# Reshaping a nanobody against an RCK C-terminal domain

## The target and its site

The target is an RCK C-terminal domain-containing protein from Actinomycetota, possibly one domain of a longer chain. RCK domains are best known as regulatory modules of potassium channels and transporters.

Target sequence: MDVSEVLLPGVGLRYEFTNHEGHLIGVVARRTGDFEVVVYGDDDSDEAWPVFRLNEEEAETLAQILGAPRIAERFADLTREVPGLESGRVELPAGSVYADRPLGHTRARTRTGASVVAIVRGEEVIASPGPQEVLRAGDVLVVIGTDRGITDVVRLLRG

The site studied here combines a helix and neighboring strands. The helix presents D147, R148, I150, T151, V154, R155 and R158; the strands present E86, S87, G88, R89, V90, E91 and V140. Acidic, basic and greasy patches therefore lie close together.

The binder is a nanobody, a single antibody domain that binds mainly through three loops, CDR1 to CDR3. Both chains are numbered sequentially, not by an antibody scheme.

Starting binder: EVQLLESGGGLVQPGGSLRLSCAASGRISNIRAMAWFRQAPGKERELVSEISKRGNLIYADSVKGRFTISRDNSKNTLYLQMNSLKPEDTAVYYCNAILLRGGILREYWGQGTLVTVSS

Predicted structure:
Amino acid sequence: MDVSEVLLPGVGLRYEFTNHEGHLIGVVARRTGDFEVVVYGDDDSDEAWPVFRLNEEEAETLAQILGAPRIAERFADLTREVPGLESGRVELPAGSVYADRPLGHTRARTRTGASVVAIVRGEEVIASPGPQEVLRAGDVLVVIGTDRGITDVVRLLRG
Amino acid sequence: EVQLLESGGGLVQPGGSLRLSCAASGRISNIRAMAWFRQAPGKERELVSEISKRGNLIYADSVKGRFTISRDNSKNTLYLQMNSLKPEDTAVYYCNAILLRGGILREYWGQGTLVTVSS
Repeated sequence: MDVSEVLLPGVGLRYEFTNHEGHLIGVVARRTGDFEVVVYGDDDSDEAWPVFRLNEEEAETLAQILGAPRIAERFADLTREVPGLESGRVELPAGSVYADRPLGHTRARTRTGASVVAIVRGEEVIASPGPQEVLRAGDVLVVIGTDRGITDVVRLLRG
Repeated sequence: EVQLLESGGGLVQPGGSLRLSCAASGRISNIRAMAWFRQAPGKERELVSEISKRGNLIYADSVKGRFTISRDNSKNTLYLQMNSLKPEDTAVYYCNAILLRGGILREYWGQGTLVTVSS
């Protein structure tokens, strides 16, 4: 986890990191002892949106809660994960040659080894799309495969 | 906005070396992969080398042992050290990054830097 640190003259320090969902998170540690958590927009905007503020006591409480036994590590031990199999969400870009064409024209499974298991279109989900399913620019394809296969799908869909 | 800027290309004689750099600017999110691609005249763009989030390295067979990909996370810069260059390495070299932004994998390309290997 890479955490960057930025001095805010007269205010304090801002720490920034990207969470696993790809959201840029900022934490402003003020000279007064207060903390402010912000989130940045998905569109590369420098605009930060405050989520909440904490005083020193509240920050200590949150730190204790977050420092509790590593639940994610324990959960991974209890669930069966298939080594090397991952999922990813890939947006069909506006300039893609596959926009307005059937999913099968991508030949994604053959070319990458990865499978498109769903298409998210706005709030609609098209589960288990067949090769005849027509793709639209802006569709988010849910892809299952190896890390390399998913990366290859991203590059494939550009056209 | 994320931008990728390549540098380090140029003219070099066979057997020479070049080091390409790709500076990433803007708000860099979780990096899935960074890579170098190249496109020679009359050919399709091809993967040269890639470094994944997990640190796995991939090299095209034609460059194995001669090229080394690396990344400096503190400067958000990707490098390609190219040694023992051959005329067939002549191409425009492109930086590529796949980032996780808002839960979605997004691809970014640089504009390319020309490498010419000629005697």

In the starting model, binder R32 (CDR1) paired with target E86 and D147, while binder E50 (CDR2) paired with R148 and R155. In CDR3, I98 and L105 covered greasy parts of the helix, and R106 paired with E91. Every structure and outcome below is computed; nothing has been measured at the bench.

Each mutant is compared with the parent, meaning the best design so far.

## N30→E + I58→Y

This mutant, changed in CDR1 and CDR2, scored about level with the parent, which was kept. N30 had rested on target T18, but E30 found no steady partner. Y58 still lay against R148, as I58 had. The pose shifted and binder R32 lost its salt bridge with E86. The contacts offer no clear reason for so even a result.

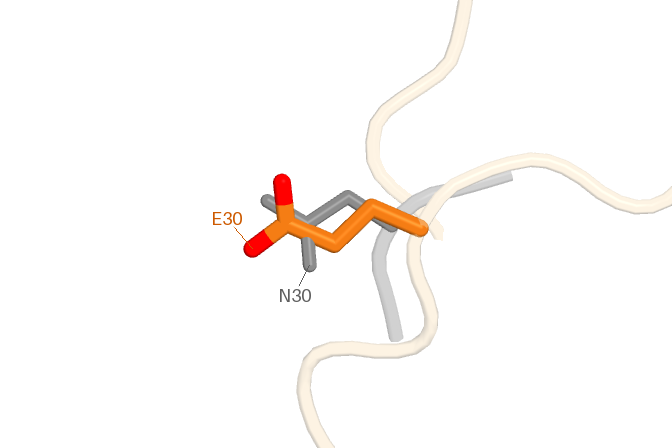
Close-up of N30→E, with the old binder laid onto the new pose: old side chain gray, new one orange; no target residue (blue in these close-ups) is near enough to be drawn. Throughout, dashed lines are the polar contacts of just the one model drawn; the discussion ignores those that don't recur across predictions.

## R27→M + I58→T + L105→V + R106→K

The calculation disfavored this mutant, and the parent stayed. In the parent, R27 paired with target E16 and D46, I58 covered R148, L105 covered V154, and R106 paired with E91. The mutant's placement was too uncertain for its new contacts to be read. Shorter side chains at 58 and 105 may have covered less of the target, but four mutations came together and none can be singled out.

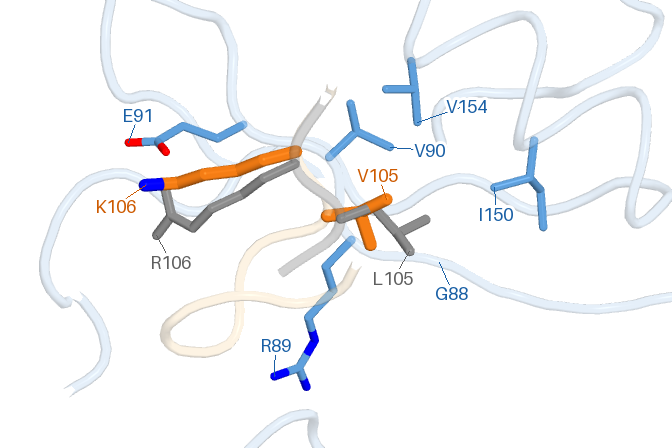
Close-up of L105→V and R106→K, laid onto the earlier design's pose, with target G88, R89, V90, E91, I150 and V154.

## R27→K + A35→Y + L100→Y + E107→V

This was a far poorer predicted binder, so the parent was unchanged. R27 had its acidic partners E16 and D46, A35 sat at the edge of R155, L100 covered G22, and E107 lay along R155. No dependable pose emerged for the mutant. Valine at 107 removed a negative charge beside a basic residue, which may have contributed, though the shares of the four mutations cannot be separated.

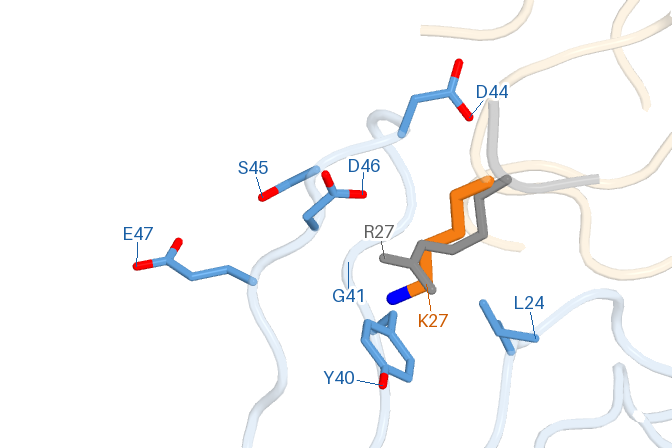
Close-up of R27→K, laid onto the earlier design's pose, near target L24, Y40, G41, D44, S45, D46 and E47.

## R106→H + E107→D

The pair, both in CDR3, scored about the same as the parent, which was retained. R106 had held a salt bridge with E91; H106 only brushed E91 and V154. In exchange, D107 formed a salt bridge with R158 and packed against V154 and R158, where E107 had lain on R155. The pose moved, and R32 lost its link to E86. Perhaps the ionic contact gained at 107 offset those lost.

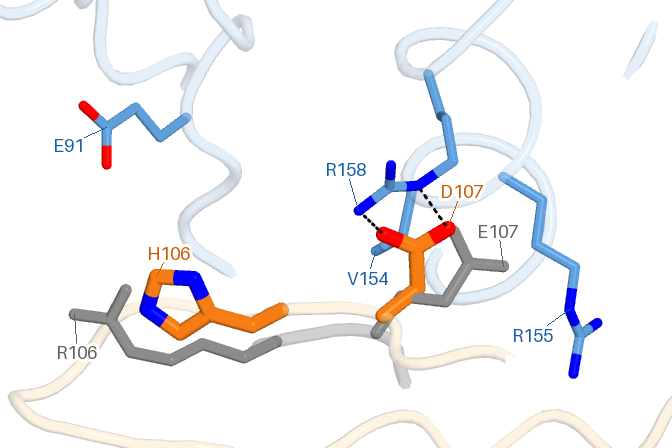
Close-up of E107→D and R106→H, with target E91, V154, R155 and R158.

## R27→Y + R32→K + I98→G + G102→D

This mutant scored far below the parent, which remained in place. R32 had paired with E86 and D147 while touching I150, and I98 had covered T151, V154 and R155. G102 had only skimmed the target near E21 to H23 and D42. The new contacts could not be read with confidence. Glycine has no side chain to cover the helix, so I98→G is a plausible contributor, not a proven one.

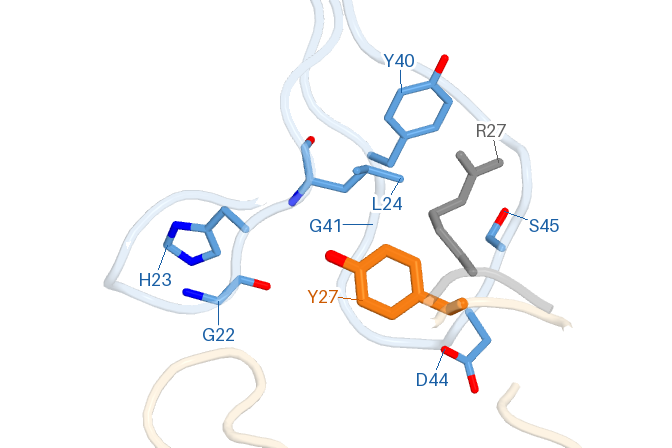
Close-up of R27→Y, laid onto the earlier design's pose, near target G22, H23, L24, Y40, G41, D44 and S45.

## R32→W

This single mutation was strongly favored by the calculation, and the mutant became the new parent. W32 gave up the salt bridges with E86 and D147 but kept its packing on I150 and added a hydrogen bond to T151. Nearby, binder R54 gained a salt bridge with D147, while the backbones of G102 and G103 reached H23. E107 no longer packed on R155. The large aromatic side chain probably suits the greasy surface of I150, with R54 keeping a positive charge beside D147.

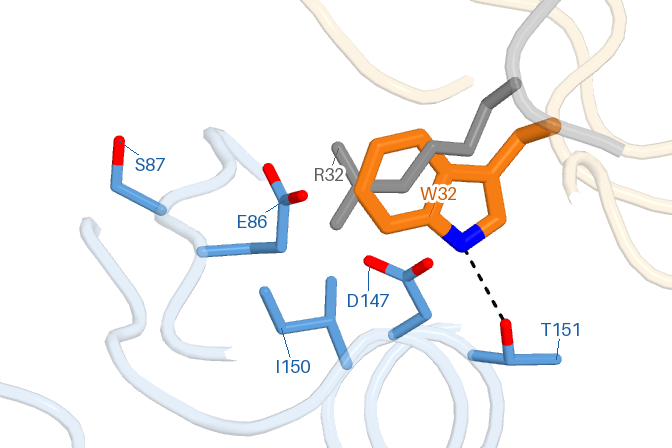
Close-up of R32→W, with target E86, S87, D147, I150 and T151.

## G26→K + W32→N + E50→W + I98→T

Together these mutations were expected to hurt badly, and the W32 parent was kept. W32 had covered I150, E50 had paired with R148 and R155, and I98 had packed on V154 and R155; G26 was only near D44. The mutant's pose was not trustworthy. Replacing E50 with uncharged tryptophan removed a natural partner for two arginines, a likely but unisolated cost.

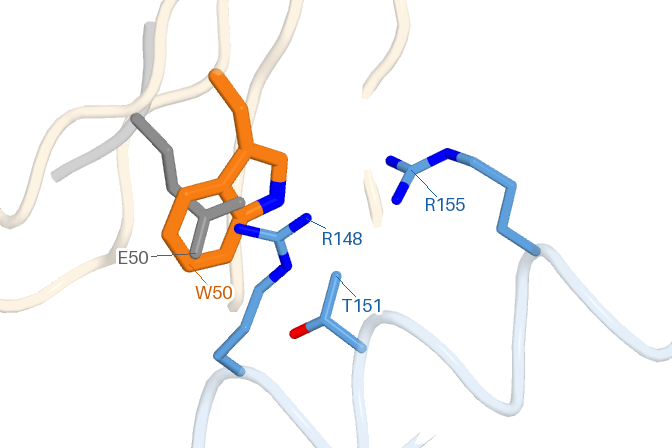
Close-up of E50→W, with target R148, T151 and R155.

## A33→V + L105→P

The mutant scored far below the parent, and was not carried forward. V33 grazed T151 and R155 much as A33 had. P105 still packed on V154 but lost the backbone hydrogen bonds L105 had shared with R89. E107 gained a salt bridge with R158, while E50 lost its pairing with R148, I98 lost R155, and L100 lost E21. Proline restricts backbone hydrogen bonding, which probably harmed the strand contact.

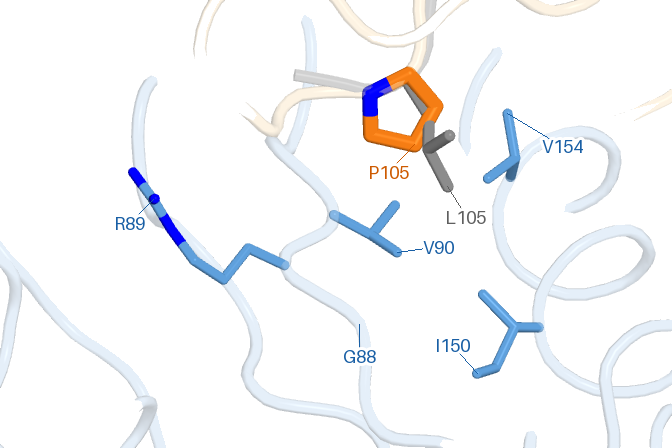
Close-up of L105→P, with target G88, R89, V90, I150 and V154.

## I58→D + L105→H

This was a poorer predicted binder, and the parent stood. Both replacements made sensible local contacts: D58 formed a salt bridge with R148, and H105 kept the backbone pairing with R89 while touching G88, I150 and V154. W32 also gained contact with E86 and D147. Farther along CDR3, however, L100 and G103 lost E21, and G102 lost H23. These gains and losses do not settle why the score fell.

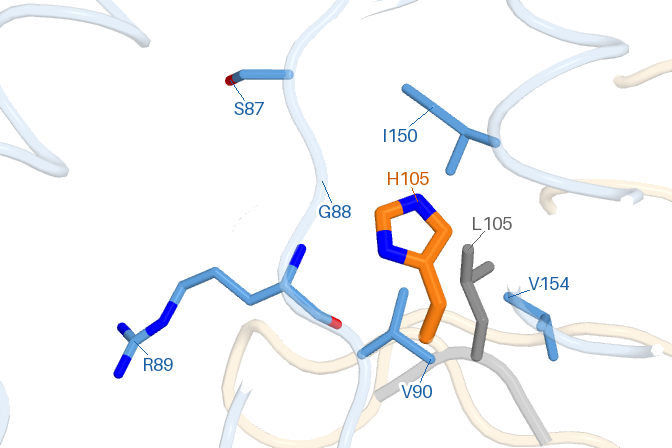
Close-up of L105→H, with target S87, G88, R89, V90, I150 and V154.

## R54→W + N96→I

The calculation disfavored this pair by a wide margin, leaving the parent as it was. R54 had paired with E86 and D147, and N96 had hydrogen-bonded to R155. The new arrangement could not be modelled confidently. Neither tryptophan nor isoleucine carries a charge, and isoleucine's side chain cannot hydrogen-bond, so lost polar contacts are a reasonable suspicion.

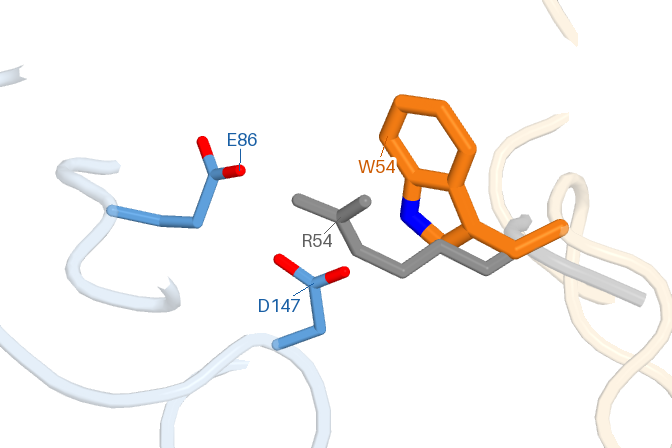
Close-up of R54→W, laid onto the earlier design's pose, with target E86 and D147.

## G26→R + R27→K + W32→R + K53→Y

This mutant scored below the parent, which held its place. R26 reached E56, and K27 lay loosely near E60. R32 paired with E86 and D147 but gave up W32's contacts with I150 and T151. Y53 touched D147 without K53's salt bridges to E86 and D147. The pose shifted: I104, L105 and E107 gained contacts with E91, V90 and R155, while E50 lost R148, R54 lost D147 and L100 lost E21. Losing W32's greasy contact may have mattered, but four mutations moved at once.

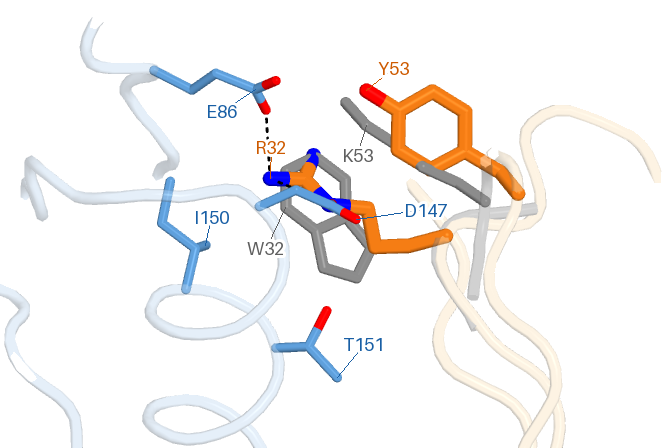
Close-up of W32→R and K53→Y, with the old binder laid onto the new pose, near target E86, D147, I150 and T151.

## R106→Y + E107→Y

The double tyrosine mutant was a far poorer predicted binder and was set aside. R106 had paired with E91 and E107 with R155; Y106 only skimmed E91 and R158, and Y107 packed on V154 and R158. The pose shifted, and L100, G102 and G103 lost contacts with E21 or H23. Tyrosine is normally uncharged, so losing two salt bridges probably cost more than the new packing returned.

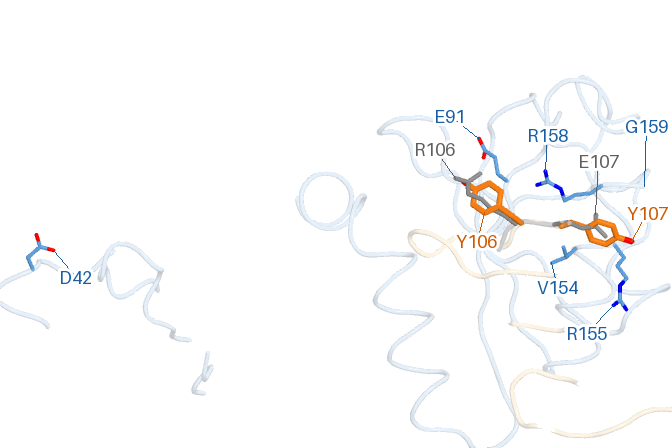
Close-up of E107→Y and R106→Y, with target D42, E91, V154, R155, R158 and G159.

## W32→R + K53→R + L100→E + R101→L

This combination was expected to hurt, and the parent remained. R32 paired with D147 and hydrogen-bonded to the backbone of S87, losing I150 and T151. R53 kept K53's salt bridges to E86 and D147. Neither E100 nor L101 found a steady partner. I104 gained E91 and E107 gained R155 and R158, but G102 and G103 let go of E21 and H23. The loss of W32 is one possible cause among four mutations.

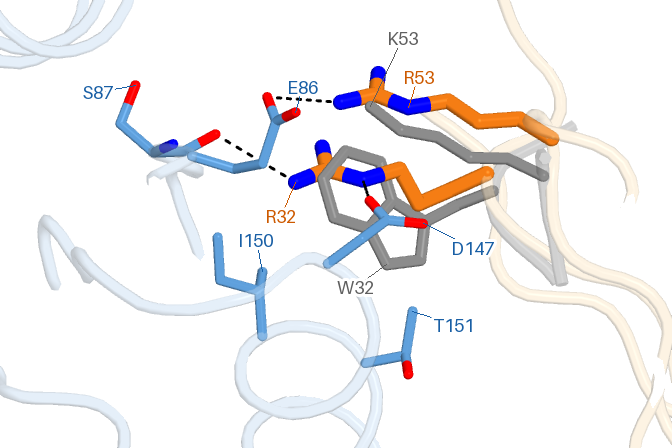
Close-up of W32→R and K53→R, with target E86, S87, D147, I150 and T151.

## K53→R + L100→E

This pair scored above the parent and replaced it. R53 held the same salt bridges, to E86 and D147, while E100 left L100's contact with E21 and found no steady partner. The pose shifted; G102 and G103 lost E21 and H23, but W32 gained D147, I104 gained E91 and E107 packed on R155. Firmer contact at the main site may explain the gain. These two mutations also occurred in the preceding mutant, so its poorer score points toward W32→R, R101→L or both.

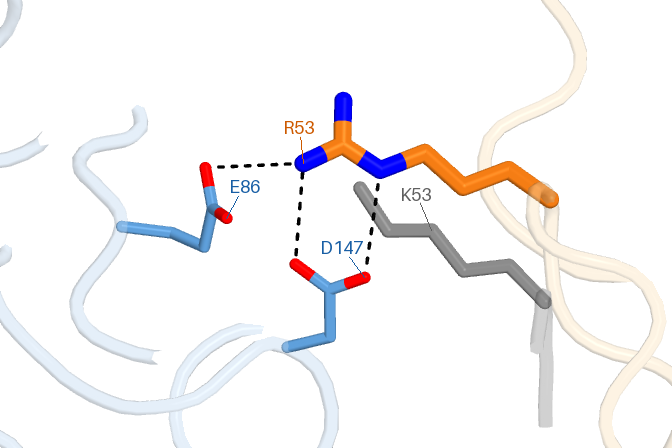
Close-up of K53→R, with target E86 and D147.

## W32→N + I58→Q

This mutant scored far below the parent, which was kept. N32 preserved the hydrogen bond to T151 but lost W32's packing on D147 and I150. Q58 stayed on R148 and added a hydrogen bond. Both R53 and R54 lost their salt bridges with D147, and E107 moved from packing on R155 to R158. Small, polar asparagine covers less greasy surface than tryptophan, a likely part of the cost.

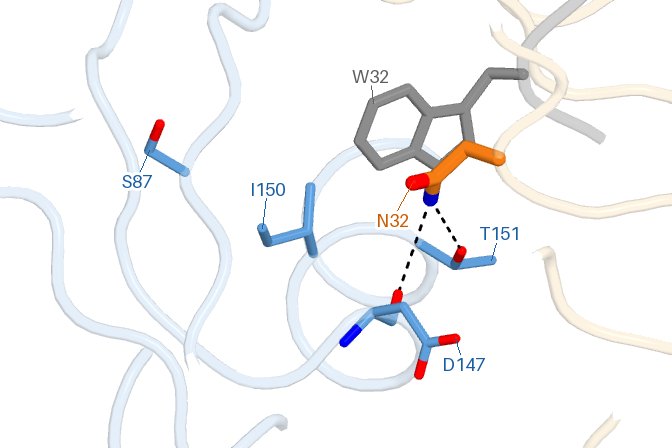
Close-up of W32→N, with target S87, D147, I150 and T151.

## R54→N + N96→Q + G103→L + I104→V

The calculation strongly disfavored this mutant, so the parent did not change. N54 kept only a hydrogen bond to D147 in place of salt bridges with E86 and D147. Q96 still bonded to R155 and packed on it, L103 merely grazed R89, and V104 touched R89, E91 and V140. Elsewhere I98 lost T151, and E107 lost its salt bridge with R155. Fewer ionic contacts probably weighed against the mutant, though no single mutation can be blamed.

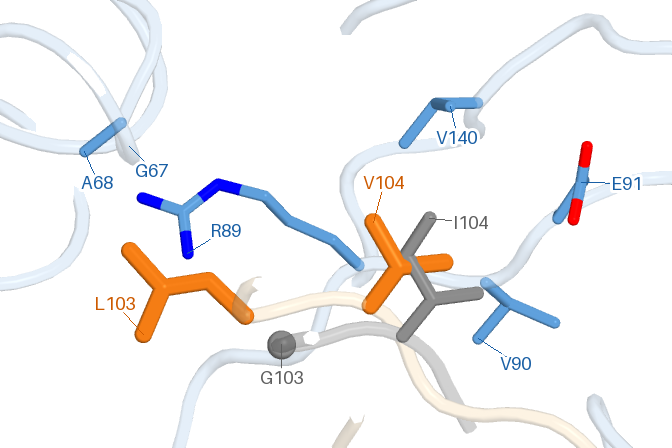
Close-up of I104→V and G103→L, with target G67, A68, R89, V90, E91 and V140.

## S29→D + S52→N + R54→Y + N96→D

This combination was a better predicted binder than the parent and took its place. D29, like S29, had no steady contact. N52 gained a hydrogen bond to D147. Y54 exchanged R54's salt bridges for a hydrogen bond to E86 and packing on D147. D96 replaced N96's hydrogen bond to R155 with salt bridges to R155 and R158. L105 and R106 gained contacts with V90 and E91. A negative charge facing two arginines is probably favorable, but the four mutations were not tested apart.

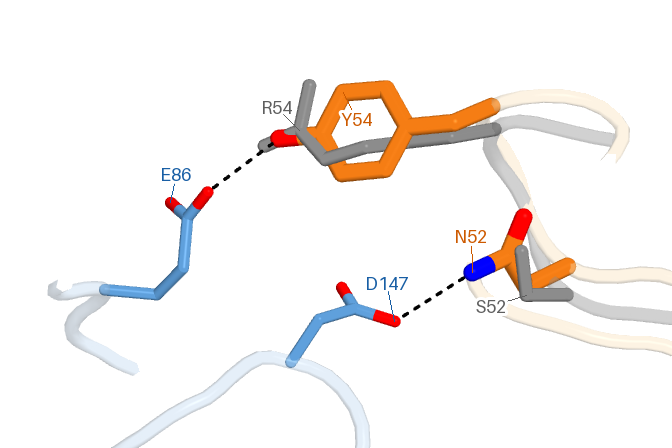
Close-up of R54→Y and S52→N, with target E86 and D147.

## The final design

That last mutant was the overall best, scoring far above the starting binder, with a confidently predicted interface.

Final binder sequence: EVQLLESGGGLVQPGGSLRLSCAASGRIDNIWAMAWFRQAPGKERELVSEINRYGNLIYADSVKGRFTISRDNSKNTLYLQMNSLKPEDTAVYYCDAILERGGILREYWGQGTLVTVSS

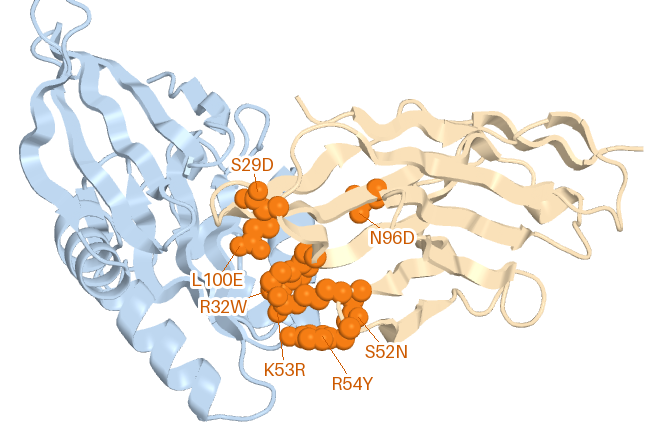
The whole final complex, with the target pale blue, the binder pale orange, and side chains that differ from the start shown as orange spheres.

## What this target wants from a binder

The predictions favor a greasy center flanked by matched charges. Position 32 gives the clearest lesson, because R32→W was tried alone: a large aromatic over I150, near T151, was strongly preferred. Every later mutant that replaced W32 with arginine or asparagine scored lower, though always alongside other mutations.

Around that center, the target's basic residues R148, R155 and R158 call for acidic side chains. E50, D96 and E107 fill this role in the final model. Aspartate at 107 was roughly level when paired with R106→H, whereas mutants with valine or tyrosine there fared much worse.

The acidic residues E86, D147 and E91 call for positive or hydrogen-bonding partners. R53 and R106 supply charge; N52 and Y54 supply hydrogen bonds. Position 54 shows that charge is not the only answer: tyrosine appeared in a winning combination, while tryptophan and asparagine appeared in losing ones.

In CDR3, I98 and L105 cover the greasy side of the helix around V154, and L105 also joins the strand through its backbone. The predictions advise against glycine or threonine at 98 and proline at 105, with the caution that each was tested in company. Position 58 tolerated tyrosine in one level pair, but a new contact with R148 did not rescue the mutants carrying aspartate or glutamine. A good local contact is worth having only if the rest of the interface holds.